# Designing a nanobody against PTS sugar transporter subunit IIB

The target is PTS sugar transporter subunit IIB from Lachnospiraceae.

Target sequence: MLKVMFVCVAGMSTSLLVEKVNEVAKGKGMEIDVFSRAETEARSDLNQADVILLGPQVRYLESSFREGISGMDIKLGVVDMVSYGRMDGAAVLKQIEELIK

Starting nanobody, numbered sequentially along the chain: EVQLVESGGGLVRAGGSLRLSCAASLRSPSLSISIMGWFRQDPGKEREFVAAIVWSSGDTSYPDSVKGRFTISKDNARNAVYLQMNNLKPEDTAVYYCAVLAFDSRRREFSEYWGQGTQVTVSS

Folding the sequences together gives this model.
């Protein structure tokens, strides 16, 4: 089971995006579990993720998260703004797949 | 800044119907709607997703608990969404909140805004 941590500002868009990505993954028979964390919890829970995705509203955290996972087997990416604004679960899942290649 | 105004809640018997409305006032020409939707909340519980519509495509989403009974629609000219709720059940009783994900093209940032909520009560 691939664990994907979505780091974001809590709210409607966070809940819906997580649901959309998990829905698409289930429909494709993929063993992926996307869950969300606010920044503070994410930093304490790094070891619970194989992939970390930053929401567009927190993309400024990218360099600090990349340093924090240095030496760990964790992939890091930023969710595309267009995909986020459309809640395009398939596009976000594609971003995840590209990160783990 | 976005201001949301909900209406249409009330008391209805099980099996009945209600239609909720929500209009968004965009307070800046740089603001646009990305997604609008409805959530509901029982006291002491987290908000539950009910329906959403992607503004650009019209694509809709529903959880299984309401699929086939609830329909979300939009009116682009009024910046409004509607939730048609059919075959209502007592478990649909909740405060229903309208929400919007807005994009500010000047700041290139997303922000979320929430309405004040409207009570829906379904009696058996």
């Amino acid at each position: 089971m691939l664990k994907v941590m979505f780091v974001c500002v809590a709210g409607m868009s966070t809940s819906l995006l997580v649901e959309k990505v998990n829905e698409v993954a289930k429909g494709k028979g993929m063993e992926i579990d996307v869950f969300s964390r606010a920044e503070t919890e994410a930093r304490s829970d790094l070891n619970q993720a194989d992939v970390i995705l930053l929401g567009p509203q927190v993309r400024y955290l990218e360099s600090s998260f990349r340093e924090g996972i240095s030496g760990m087997d964790i992939k890091l990416g930023v969710v595309d703004m267009v995909s986020y604004g459309r809640m395009d679960g398939a596009a976000v899942l594609k971003q995840i797949e590209e990160l783990i290649k | 800044e976005v201001q949301l105004v909900e209406s249409g809640g009330g008391l209805v018997r099980a099996g009945g119907s209600l239609r909720l409305s929500c209009a968004a006032s965009l307070r800046s020409p740089s603001l646009s709607i990305s997604i609008m939707g409805w959530f509901r909340q029982d006291p002491g519980k987290e908000r539950e997703f009910v329906a959403a519509i992607v503004w650009s495509s019209g694509d809709t989403s529903y959880p299984d608990s309401v699929k086939g009974r609830f329909t979300i629609s939009k009116d682009n000219a009024r910046n409004a969404v509607y939730l048609q709720m059919n075959n209502l059940k007592p478990e649909d009783t909740a405060v229903y909140y309208c929400a919007v994900l807005a994009f500010d093209s000047r700041r290139r940032e997303f922000s979320e805004y929430w309405g004040q909520g409207t009570q829906v009560t379904v009696s058996s």

All structures and effects described here come from computational prediction, not from measurement.

## CDR3 and its neighbours

The first step is E112L, for which the predicted strength of binding shrinks sharply. The binder's E112, in CDR3, rests against target G11 and M12 and hydrogen-bonds to S13 and to the backbone of M12 and S13. Leucine cannot make these side-chain bonds, a likely reason the variant finds no reliable docking position. The starting design remains the template, the best design so far.

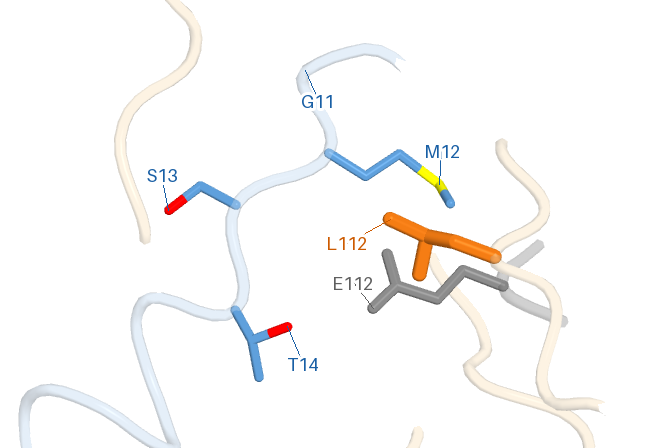
E112L beside target G11, M12, S13 and T14, with the old side chain in gray, the new one in orange and target residues in blue. Only one of the repeated predictions is pictured each time, with dashes for its possible hydrogen bonds; the discussion ignores those that don't recur across predictions.

For R108E, the model indicates essentially unaltered binding. Either side chain only grazes target M81, so charge seems to matter little at this CDR3 position. A salt bridge appears elsewhere, between binder D59 and target K20, but the mutation is not kept.

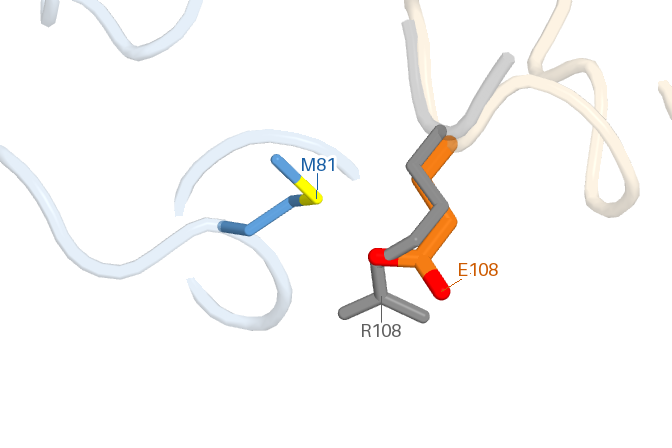
R108E beside target M81.

According to the structural model, F110L/E112I greatly decreases binding, and the complex cannot be placed with confidence. The binder's F110 lies against target Q57, M81, Y84 and G85, and its backbone hydrogen-bonds to Q57. Losing this ring may hurt, but removing the E112 carboxylate could explain the result alone.

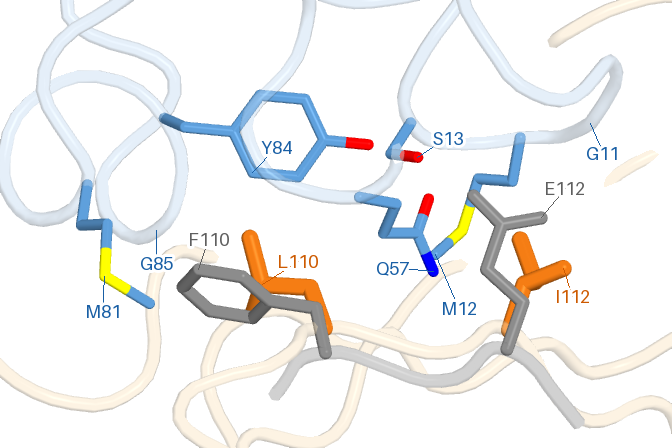
F110L/E112I overlaid on the template's pose, with target G11, M12, S13, Q57, M81, Y84 and G85.

With S34N/E112L, the modelled binder appears to bind far less tightly, again without a dependable pose. Its S34, in CDR1, normally sits against target G85. Since E112L is severely damaging by itself, this step says little about the asparagine.

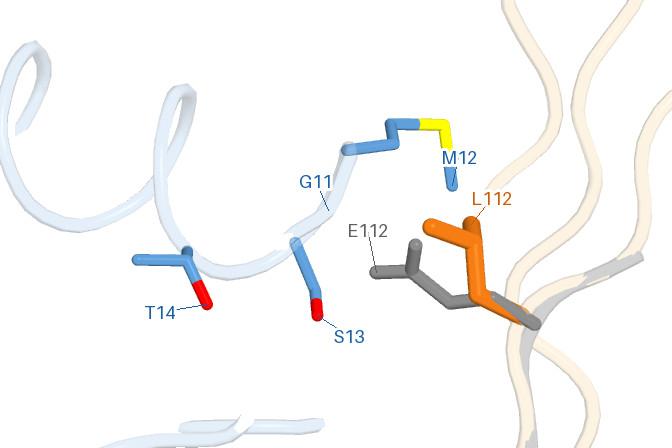
E112L overlaid on the template's pose, with target G11, M12, S13 and T14.

## The edges of the interface

For S34R/S56K, predicted binding weakens. Binder R34 makes only glancing contact with target G85, where serine was well seated. In CDR2, S56 scarcely reaches target R86, whereas K56 brings a positive charge close to it. Poorer packing and repulsion are both plausible causes, and the template stands.

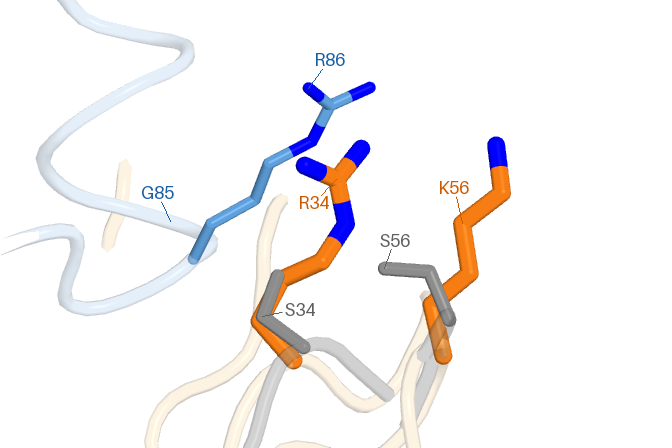
S34R/S56K beside target G85 and R86.

The model gives R108K/S111H about the same binding as the template. Before and after, binder position 108 just brushes target M81, and position 111 just brushes target Q57. These CDR3 side chains seem peripheral, and neither mutation is carried forward.

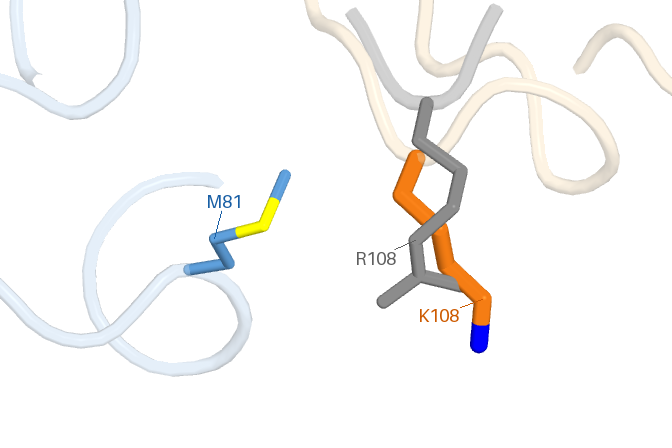
R108K beside target M81.

V54H is predicted to decrease binding greatly. The binder's V54, in CDR2, packs against target R86, whereas the histidine variant has no trustworthy pose. A larger, more polar ring may fit poorly where a compact hydrocarbon side chain sits.

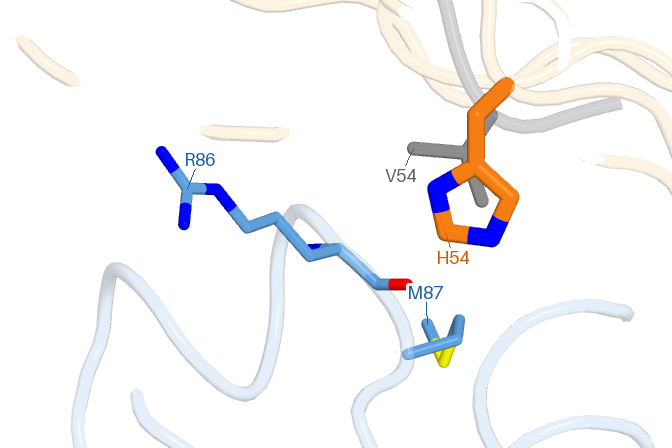
V54H beside target R86 and M87.

With T60Q/S61G, the binder appears in the model to bind more tightly, and this variant becomes the template. Both positions are in CDR2. T60 hardly meets target K20, but Q60 forms a backbone hydrogen bond with it. S61 gives up its own hydrogen bond to K20, leaving G61 in light contact with target L16, E19 and K20, while binder D59 gains a salt bridge to K20.

Glycine may let this stretch settle into a better arrangement around the lysine, although neither mutation is tested alone. The salt bridge is unlikely to be the whole explanation, since it also appears with R108E without benefit.

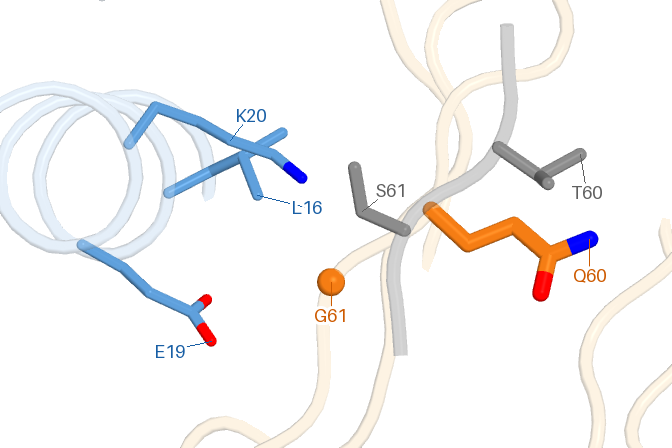
T60Q/S61G beside target L16, E19 and K20.

## Around target Y84 and L16

For L101H, the computed strength of binding falls steeply. Like the leucine, this CDR3 histidine lies against target S13 and Y84. However, binder S34, V54 and F103 lose their respective contacts with target G85, R86 and M81, while framework residue F49 gains one with L16. The polar ring seems to shift how the binder sits, so keeping local contacts is not enough.

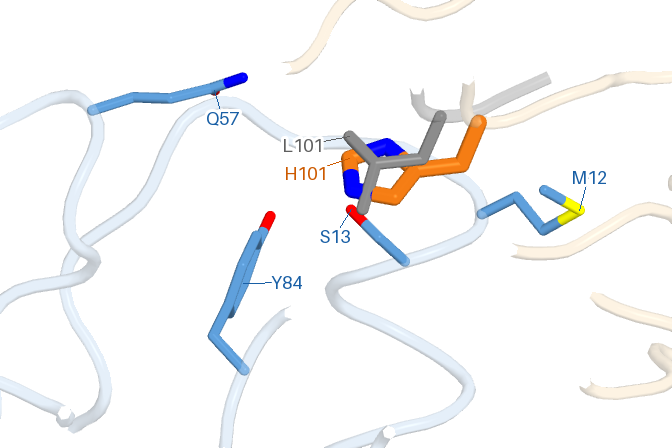
L101H beside target M12, S13, Q57 and Y84.

The prediction for F103R/F110M is severely impaired binding, with no well-defined complex. Both CDR3 phenylalanines pack against target M81, and F110 also covers Q57, Y84 and G85. Replacing them with flexible chains, one of them charged, probably dismantles this nonpolar cluster, though their separate contributions are unknown.

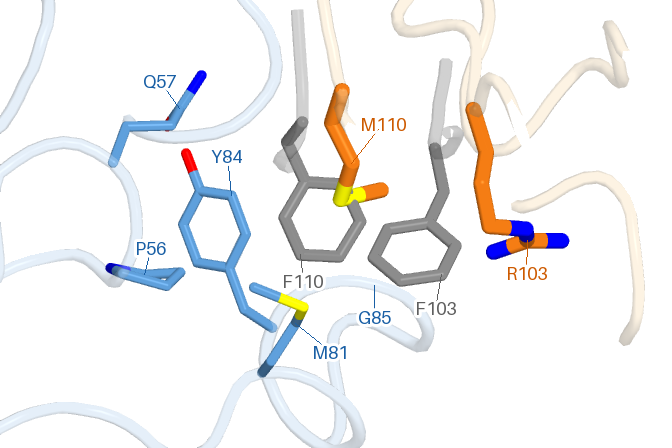
F103R/F110M beside target P56, Q57, M81, Y84 and G85.

According to the model, A52K greatly decreases binding. The binder's A52, in CDR2, fits against target M12 and L16, but lysine retains only L16. Binder I35 loses target L16, F39 loses G11, and F49 trades S15 for L16. A long, charged side chain apparently disturbs a snug hydrophobic site.

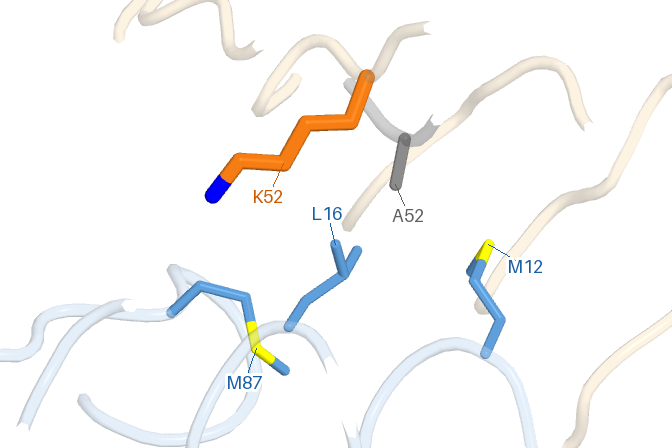
A52K beside target M12, L16 and M87.

With L101R/F110Y, the binder is expected to bind less tightly. Its R101 hydrogen-bonds to the backbone of target Y84 and G85 and packs on G85, but gives up leucine's packing against S13 and Y84. Y110 keeps target M81 and G85 while losing Y84 and both interactions with Q57. The three contacts lost with L101H disappear here too, suggesting that leucine helps seat the binder, although the tyrosine may share responsibility.

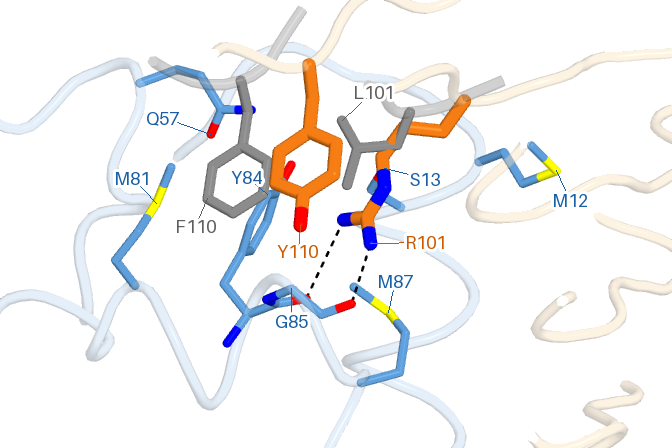
L101R/F110Y beside target M12, S13, Q57, M81, Y84, G85 and M87.

For G61R, the predicted strength of binding shrinks. Where glycine makes little contact, the binder's arginine packs against target L16 and K20 and forms salt bridges with E19 and E23. Yet it also approaches the positive charge of K20, and although binder F49 gains target L16, it loses S15, while F39 loses G11 and A52 loses M12. Repulsion and disturbed packing may outweigh the salt bridges, so G61 stays.

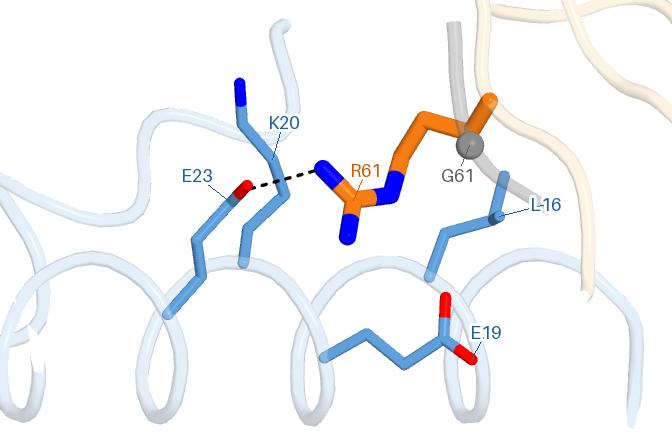
G61R beside target L16, E19, K20 and E23.

## CDR1 and target M12

The model indicates heavily impaired binding for G37R and cannot dock the variant convincingly. The binder's G37, in CDR1, only skims target M12. Light contact need not mean a position is free to change, since the absence of a side chain may be what leaves room for the methionine.

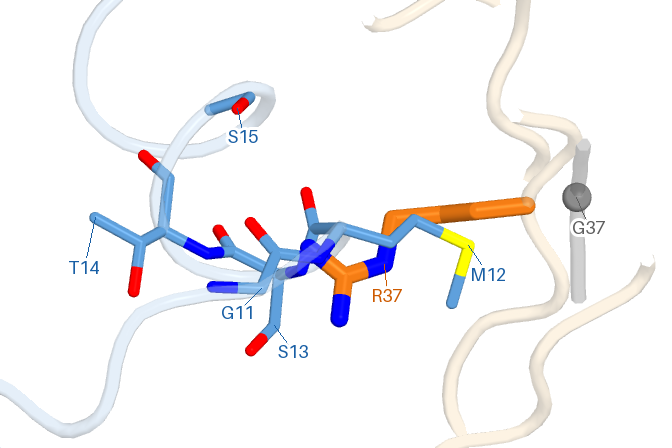
G37R overlaid on the template's pose, with target G11, M12, S13, T14 and S15.

According to the structural model, I35V increases binding, and it joins T60Q/S61G in the template. In CDR1, isoleucine contacts target M12, S13, L16 and M87, whereas valine keeps only M12 and M87, and binder F49 now packs against L16. Removing one carbon preserves the branched, hydrophobic character and may ease crowding. The F49 contact cannot explain the gain alone, because several weaker variants also make it.

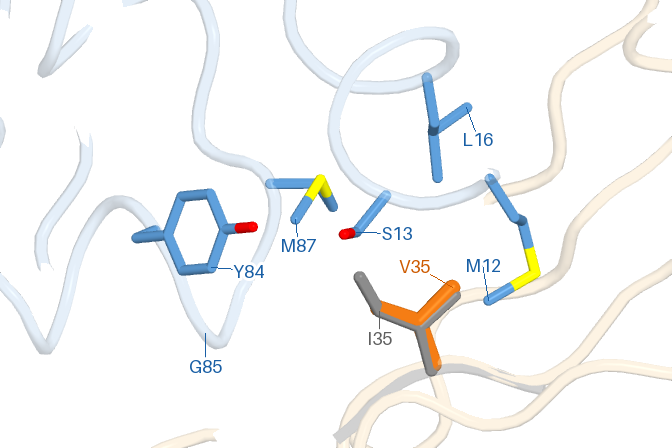
I35V beside target M12, S13, L16, Y84, G85 and M87.

With G37P/R108L, the modelled binder appears to bind much less tightly. Its P37 and framework W114 now press against target M12, but V35, F49 and A52 all lose that residue. L108 only grazes target R59 and M81. Proline is the likelier cause, given the tolerance of other substitutions at 108, though this pair does not prove it.

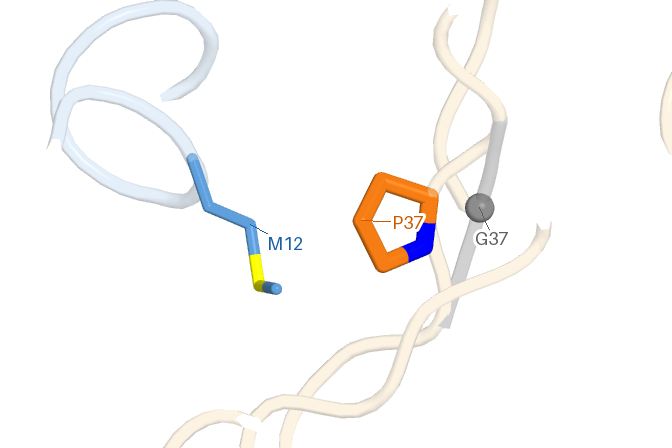
G37P beside target M12.

For G37L, predicted binding drops sharply. Binder L37 and W114 gain contact with target M12, while V35 loses it and F49 loses both M12 and L16. Arginine, proline and leucine at 37 all accompany large losses, which suggests that the space itself matters and that even a hydrophobic side chain intrudes.

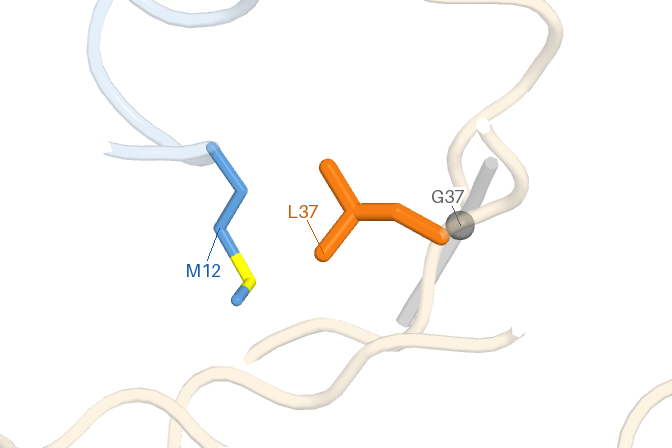
G37L beside target M12.

## What the target asks of a binder

The best design carries I35V/T60Q/S61G. It is predicted to bind far better than the starting nanobody, with moderate confidence in the modelled interface.

Final sequence: EVQLVESGGGLVRAGGSLRLSCAASLRSPSLSISVMGWFRQDPGKEREFVAAIVWSSGDQGYPDSVKGRFTISKDNARNAVYLQMNNLKPEDTAVYYCAVLAFDSRRREFSEYWGQGTQVTVSS

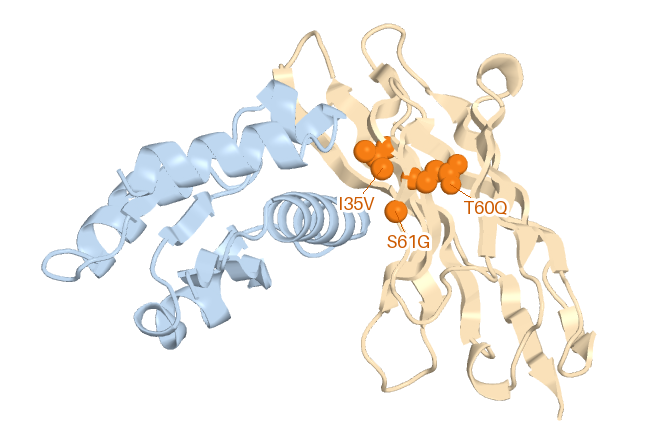
The final complex, with the target in pale blue, the binder in pale orange and side chains that differ from the start as orange spheres.

The predictions favor a close-fitting, mostly nonpolar pocket for target M12, lined by binder V35, F49, A52 and A99, with G37 leaving room. F49 and A52 also cover target L16. Beside this pocket, they favor glutamate at binder position 112, which hydrogen-bonds to the backbone of target M12 and S13.

Across target M81 and Y84 to M87, the models prefer hydrophobic partners: leucine at binder position 101, valine at 54 and probably phenylalanines at 103 and 110, although those two are changed only in combinations. At target K20, they favor binder D59 and Q60 next to a glycine at 61, with the nearby Y62 making a backbone hydrogen bond to target E19.

Binder positions 108 and 111 appear tolerant but offer no predicted gain. The predictions argue against added bulk at 37, 52 and 54, nonpolar replacements for E112, polar replacements for L101, and positive charges near target K20 or, less certainly, R86. A new contact seems worthwhile only if the surrounding fit survives it.